Q: The target is a GIY-YIG domain-containing protein from Bifidobacterium.

Target sequence: MTISFPRIIFPLELFGHYRENDKASWKNTLSRQQGVYVITNTDNGKLYVGSATGRNGIYQRWQDYIRDGHGNDTGLIAIVKQHGLEYVQAHFRYTLLEHYDFTVPKDVVLARESYWKETLDTRKHGYNGN

Starting nanobody, numbered sequentially along the chain: QVQLQESGGGLVQAGGSLRLSCAASGRTSSTKVMGWFRQAPGKEREFVATVLGLISLIVYADFVKGRFTLSRDNAKNMVYLQMNSLKPEDTAVYYCGASKSYANYVSPSNYNYWGQGTQVTVSS

Folding the sequences together gives this model.
Amino acid sequence: MTISFPRIIFPLELFGHYRENDKASWKNTLSRQQGVYVITNTDNGKLYVGSATGRNGIYQRWQDYIRDGHGNDTGLIAIVKQHGLEYVQAHFRYTLLEHYDFTVPKDVVLARESYWKETLDTRKHGYNGN
Amino acid sequence: QVQLQESGGGLVQAGGSLRLSCAASGRTSSTKVMGWFRQAPGKEREFVATVLGLISLIVYADFVKGRFTLSRDNAKNMVYLQMNSLKPEDTAVYYCGASKSYANYVSPSNYNYWGQGTQVTVSS
Repeated sequence: MTISFPRIIFPLELFGHYRENDKASWKNTLSRQQGVYVITNTDNGKLYVGSATGRNGIYQRWQDYIRDGHGNDTGLIAIVKQHGLEYVQAHFRYTLLEHYDFTVPKDVVLARESYWKETLDTRKHGYNGN
Repeated sequence: QVQLQESGGGLVQAGGSLRLSCAASGRTSSTKVMGWFRQAPGKEREFVATVLGLISLIVYADFVKGRFTLSRDNAKNMVYLQMNSLKPEDTAVYYCGASKSYANYVSPSNYNYWGQGTQVTVSS
């Protein structure tokens, strides 16, 4: 198996626009975007919905997850404590649901995050707390 | 309320390919997840691949390793499983399942509807 970015699933439109082999291009694009995403635990099917509204965008937020397994999210911290970082690295997949440039107010992005938590039922059947 | 019918199973040599189809009928608009499971004799039904309908997210079991591809035709209420590079250990009855919930979609216990299954046999 060739391992490049197998844990990140991009919308076809975004990935195709910036070419699949140009990591610098998609890094630059994702660093300039806010977004709503879902993390999938492929071992048990549970989902976590999150958003990136910070100045360094989606790329930095996903880098945090890759680095420590949890990005300081309480529900994900518990998984890393229980199973270890290697478990998260093996089973977590990251899917971008929506993306926005930084002219879009944070409140709009956060409202979309709440919409997806409700739609995917992650508060009841996933890793999202309240 | 939802009826599922699998087809496309059969006997194939190792390294070969098969395409499974699942036709859904009835009140299919209420289903949120559709996917494939398999069961070998004496084993538990195990997750193969699924699609989360609203976001078109496709999740594969780790053993698939790129060999299987799930696809969907919403206009026809069809879900397909293209199986390539088949191995003898892929021999099983393959079931199509559908769920009204996104919760625990890799667990067969959370699926509301099942087809009758289609046999896949991979000879060495």

A: All structures and binding effects here are computed, not measured.

Q: The binder's Y102, in CDR3, rests against target L120. Evaluate the effect of Y102W on affinity.

A: Predicted affinity decreases, and no reliable pose emerges. The larger indole may fit poorly against this helix.

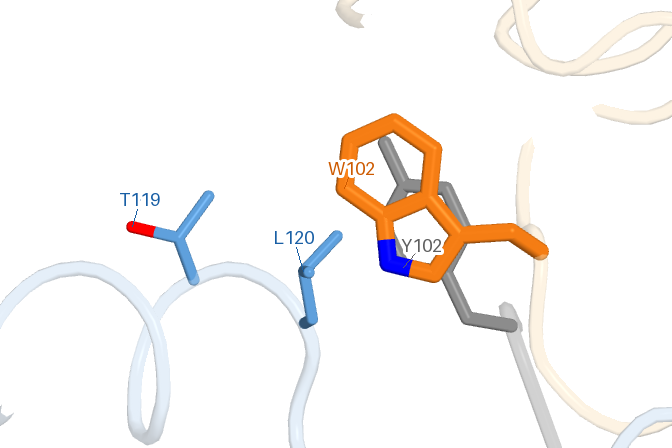
Y102W near target T119 and L120, with the old side chain gray, the new one orange and target residues blue. Throughout, dashed lines are the polar contacts of just the one model drawn; the description keeps to bonds found in a majority of the models.

Q: In CDR2, L54 lies against target W116 and T119, and L57 against T95. Does L54K+L57P enhance binding?

A: No, it reduces predicted binding and leaves the pose uncertain. Lysine brings charge to a greasy contact and proline constrains the backbone, so either could be responsible.

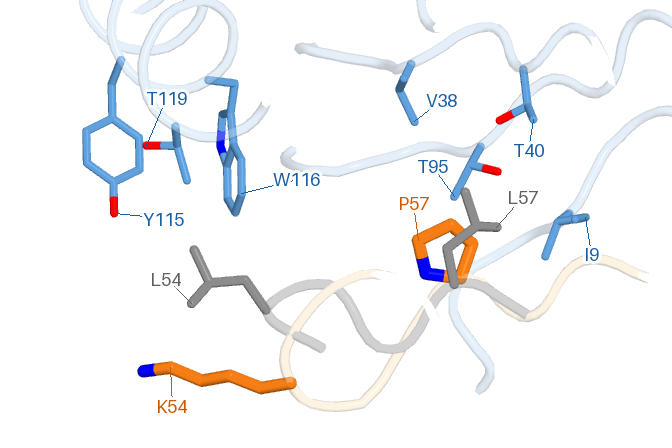
L54K+L57P laid onto the earlier pose, near target T95, W116 and T119.

Q: L57 touches target T95, while K100 in CDR3 has no steady contact. Is L57K+K100L stronger or weaker?

A: Weaker in the prediction, with no dependable placement. Losing leucine's fit against the target strand is plausible, but the changes are not separated.

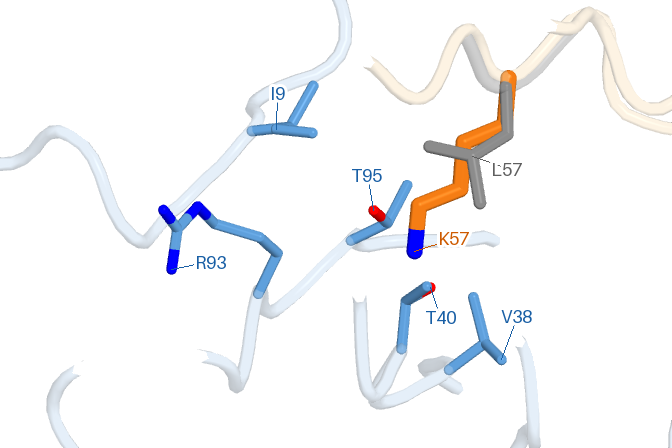
L57K laid onto the earlier pose, near target T40, R93 and T95.

Q: I55, in CDR2, nestles against target L97, W116 and L120. Would I55F tighten or loosen the grip?

A: Loosen it, by prediction, and the pose is unresolved. Phenylalanine is hydrophobic too, but its ring may be too bulky here.

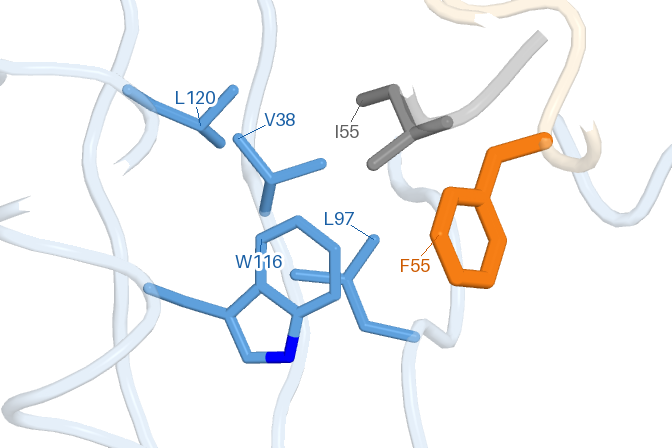
I55F beside target L97, W116 and L120.

Q: In CDR3, A103 touches target H125, and Y105 covers G45 and L47. What does A103T+Y105T do to affinity?

A: Computed affinity decreases, without a trustworthy pose. Threonine might crowd position 103 or fail to replace the broad ring at 105.

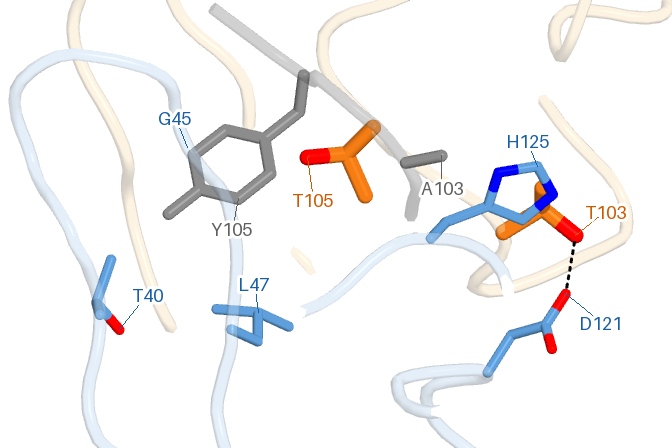
A103T+Y105T near target G45, L47 and H125.

Q: L54 meets target W116 and T119, and I55 meets L97, W116 and L120. Does L54I+I55M enhance binding?

A: No, predicted binding falls and the placement is unclear. Both side chains stay nonpolar, which suggests that shape matters at one or both positions.

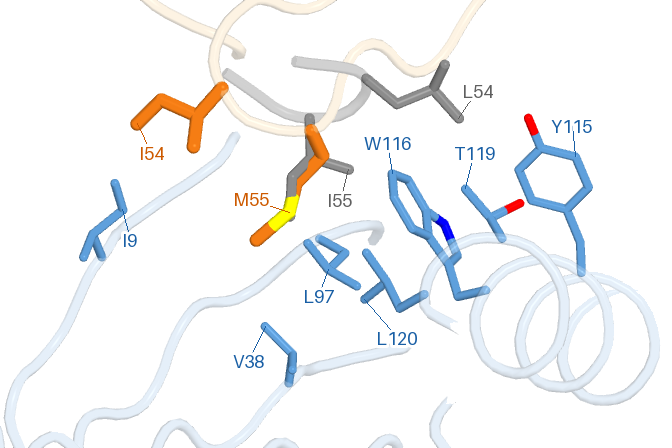
L54I+I55M near target L97, W116, T119 and L120.

Q: V59, in CDR2, contacts target T42, and Y102 contacts L120. Stronger or weaker with V59K+Y102S?

A: Weaker, as modelled, with no settled pose. Both changes give up nonpolar packing surface, and either could contribute.

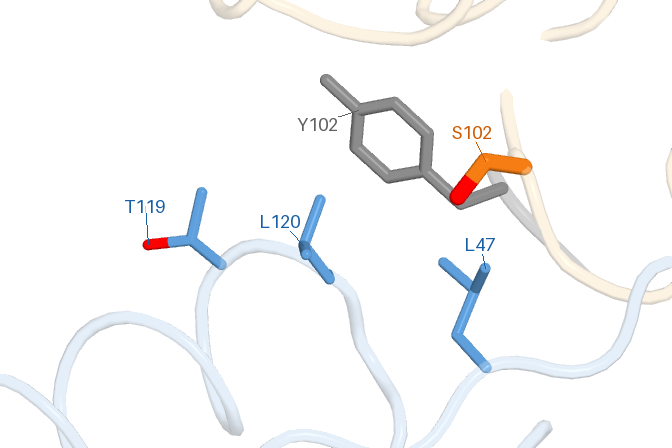
Y102S laid onto the earlier pose, near target L47, T119 and L120.

Q: Back to I55 and its patch of target L97, W116 and L120. Would I55T tighten or loosen the grip?

A: It is predicted to loosen it, leaving the pose in doubt. Threonine keeps the branching but is smaller and polar, probably a poor match for these oily neighbors.

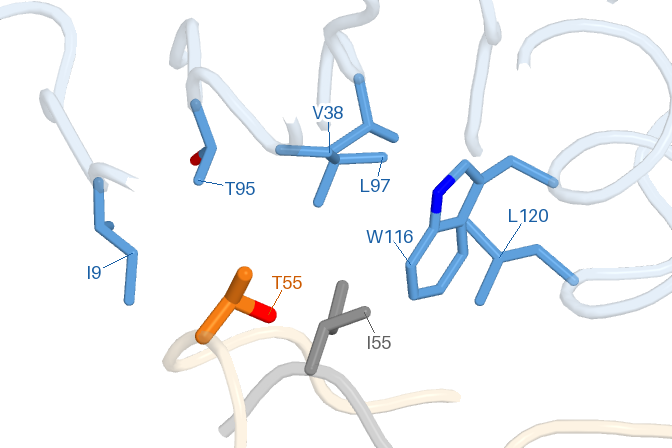
I55T beside target L97, W116 and L120.

Q: Y105 lies over target G45 and L47. Evaluate the effect of Y105F.

A: Predicted affinity increases, and this variant becomes the current lead. F105 keeps the same contacts, so the ring appears sufficient. Dropping the hydroxyl may avoid burying a polar group without a partner.

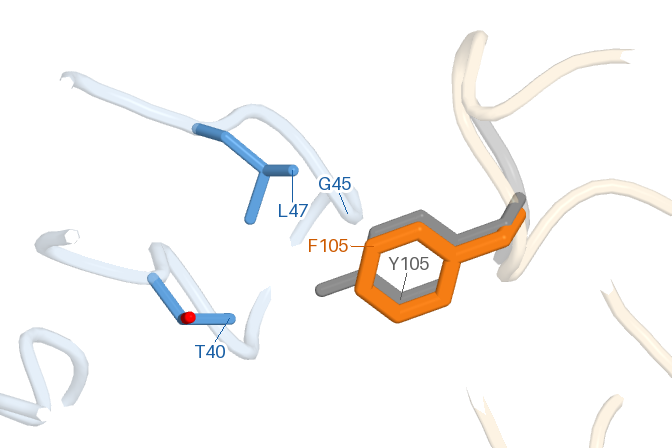
Y105F near target T40, G45 and L47.

Q: Neither T31 in CDR1 nor K100 in CDR3 steadily touches the target. Does T31I+K100L enhance binding over the current lead?

A: Yes, it enhances predicted binding, and both changes join F105. Neither new residue makes a steady contact, so the contacts do not explain the gain.

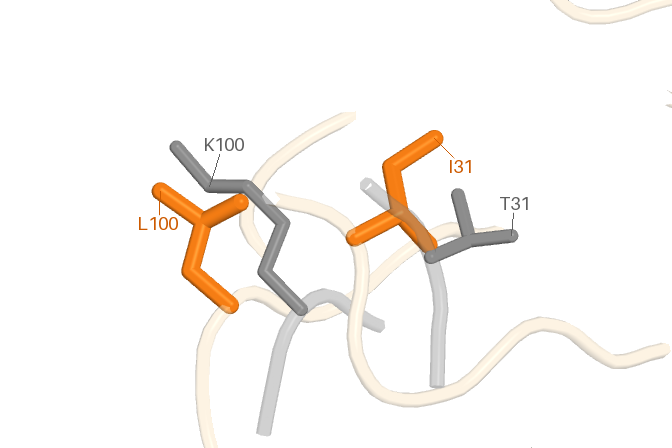
T31I+K100L, with no target residue close enough to draw.

Q: L52, in CDR2, grazes target L47, and V106, in CDR3, sits against N44 and G45. Is L52V+V106N stronger or weaker?

A: Much weaker by prediction, with no reliable pose. Valine may fall short of target L47, or asparagine may pack poorly against the target loop.

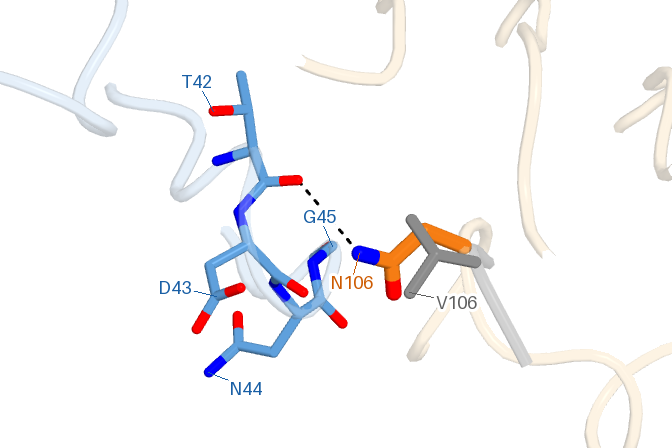
V106N near target D43, N44 and G45.

Q: L57 now rests on target T40, and F105 on G45 and L47. Would L57T+F105Y tighten or loosen the grip?

A: The modelled grip loosens greatly, and the placement becomes uncertain. This restores the less favored tyrosine while making position 57 smaller and polar; their shares of the loss are unknown.

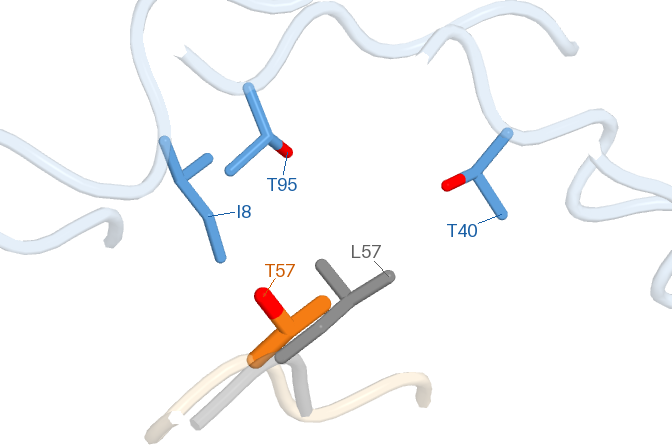
L57T laid onto the earlier pose, near target I8, T40 and T95.

Q: L52 only brushes target L47, and N104, in CDR3, brushes N44 and G45. How does L52I+N104G affect affinity?

A: Computed affinity increases, making this the current lead. I52 packs against target L47, and G104 lightly touches N44, G45 and K46. Binder F105 trades target L47 for T40, while binder V106 gains D43. Isoleucine's shape and glycine's backbone freedom may let the loops settle better, though neither is tested alone.

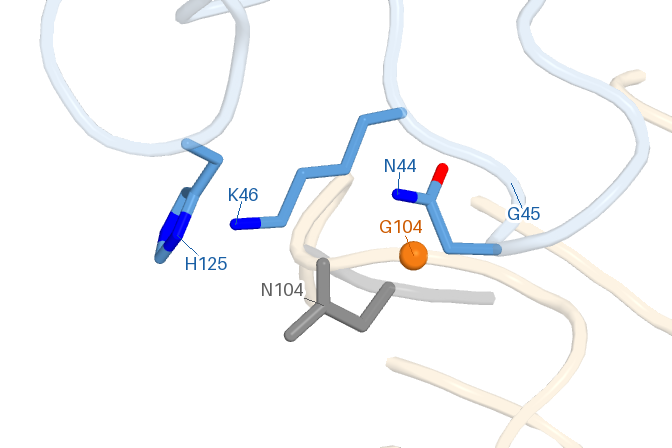
N104G near target N44, G45 and K46.

Q: G53 and S56, in CDR2, lack steady target contacts. Does G53L+S56N enhance binding?

A: Yes, in the prediction, and both are carried forward. L53 has no steady contact, and N56 just grazes target I9, which explains little. A change in loop shape is one possibility.

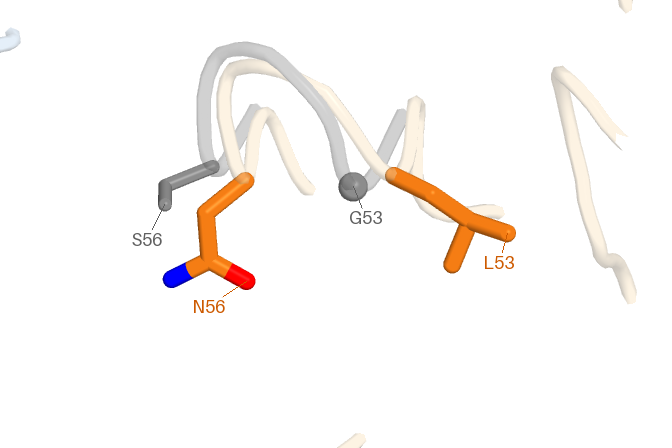
G53L+S56N, with no target residue close enough to draw.

Q: Y102 still leans on target L120. Is Y102S alone stronger or weaker?

A: Predicted binding is much weaker. S102 still touches target L120, binder G104 gains a backbone-to-backbone hydrogen bond with G45, and binder V106 gains contact with G45. These apparently cannot replace the ring's broad surface. Since tryptophan also lost earlier, tyrosine's particular size and shape seem to matter.

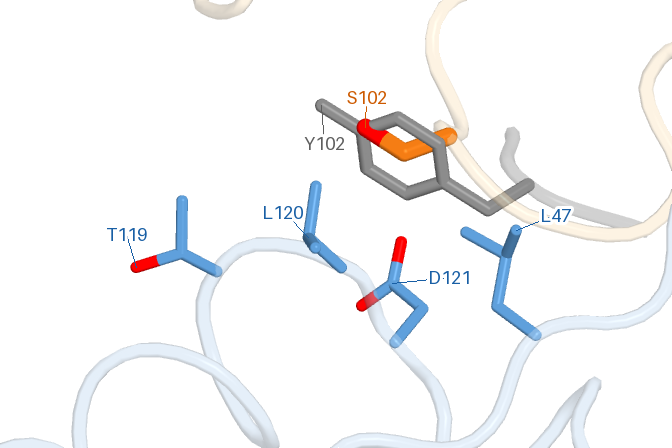
Y102S near target L47, T119, L120 and D121.

Q: I55 packs against target L97 and W116. Would I55E tighten or loosen the grip?

A: It is expected to loosen it greatly, and no dependable pose remains. Burying a charge against these hydrophobic residues is probably costly.

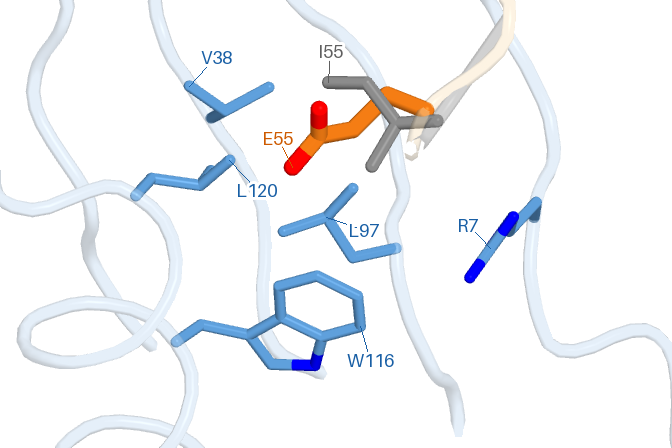
I55E laid onto the earlier pose, near target L97, W116 and L120.

Q: Which design is best overall?

A: The one carrying T31I+L52I+G53L+S56N+K100L+N104G+Y105F. Its predicted binding is far better than the start's, and its interface is modelled with confidence.

Final sequence: QVQLQESGGGLVQAGGSLRLSCAASGRTSSIKVMGWFRQAPGKEREFVATVILLINLIVYADFVKGRFTLSRDNAKNMVYLQMNSLKPEDTAVYYCGASLSYAGFVSPSNYNYWGQGTQVTVSS

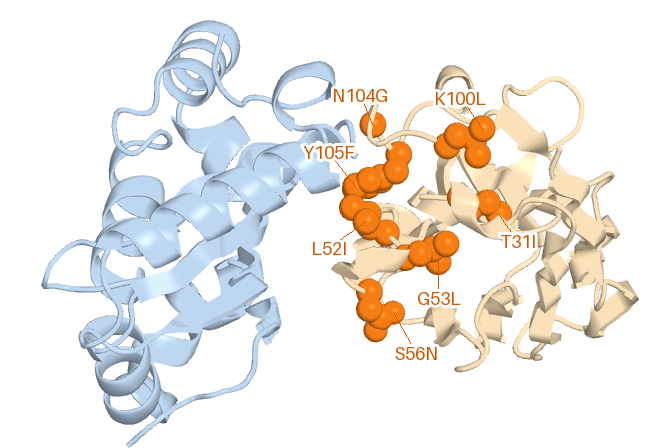
The final complex, with the target pale blue, the binder pale orange and side chains that differ from the start as orange spheres.

Q: What does this target want from a binder?

A: The predictions favor closely fitted, mostly nonpolar side chains from CDR2 and CDR3. In CDR2, aliphatic residues do the packing: I52 on target L47, L54 on W116, I55 on L97 and W116, L57 on T95, and V59 on T42. The backbone of binder I58 adds a hydrogen bond to target R93.

In CDR3, they favor tyrosine at 102 against target L120, and phenylalanine over tyrosine at 105, by target T40 and G45. Small A103 meets target H125, and V106 meets D43 and N44. Binder I31, L53, N56, L100 and G104 arrive in favorable pairs but touch the target little or not at all, so their individual worth is unknown.

The predictions disfavor aromatic, polar or charged replacements for binder I55, and serine or tryptophan for Y102. Polar or charged residues at 54, 57, 59 and 106, and proline at 57, also look risky, although that evidence comes only from paired changes.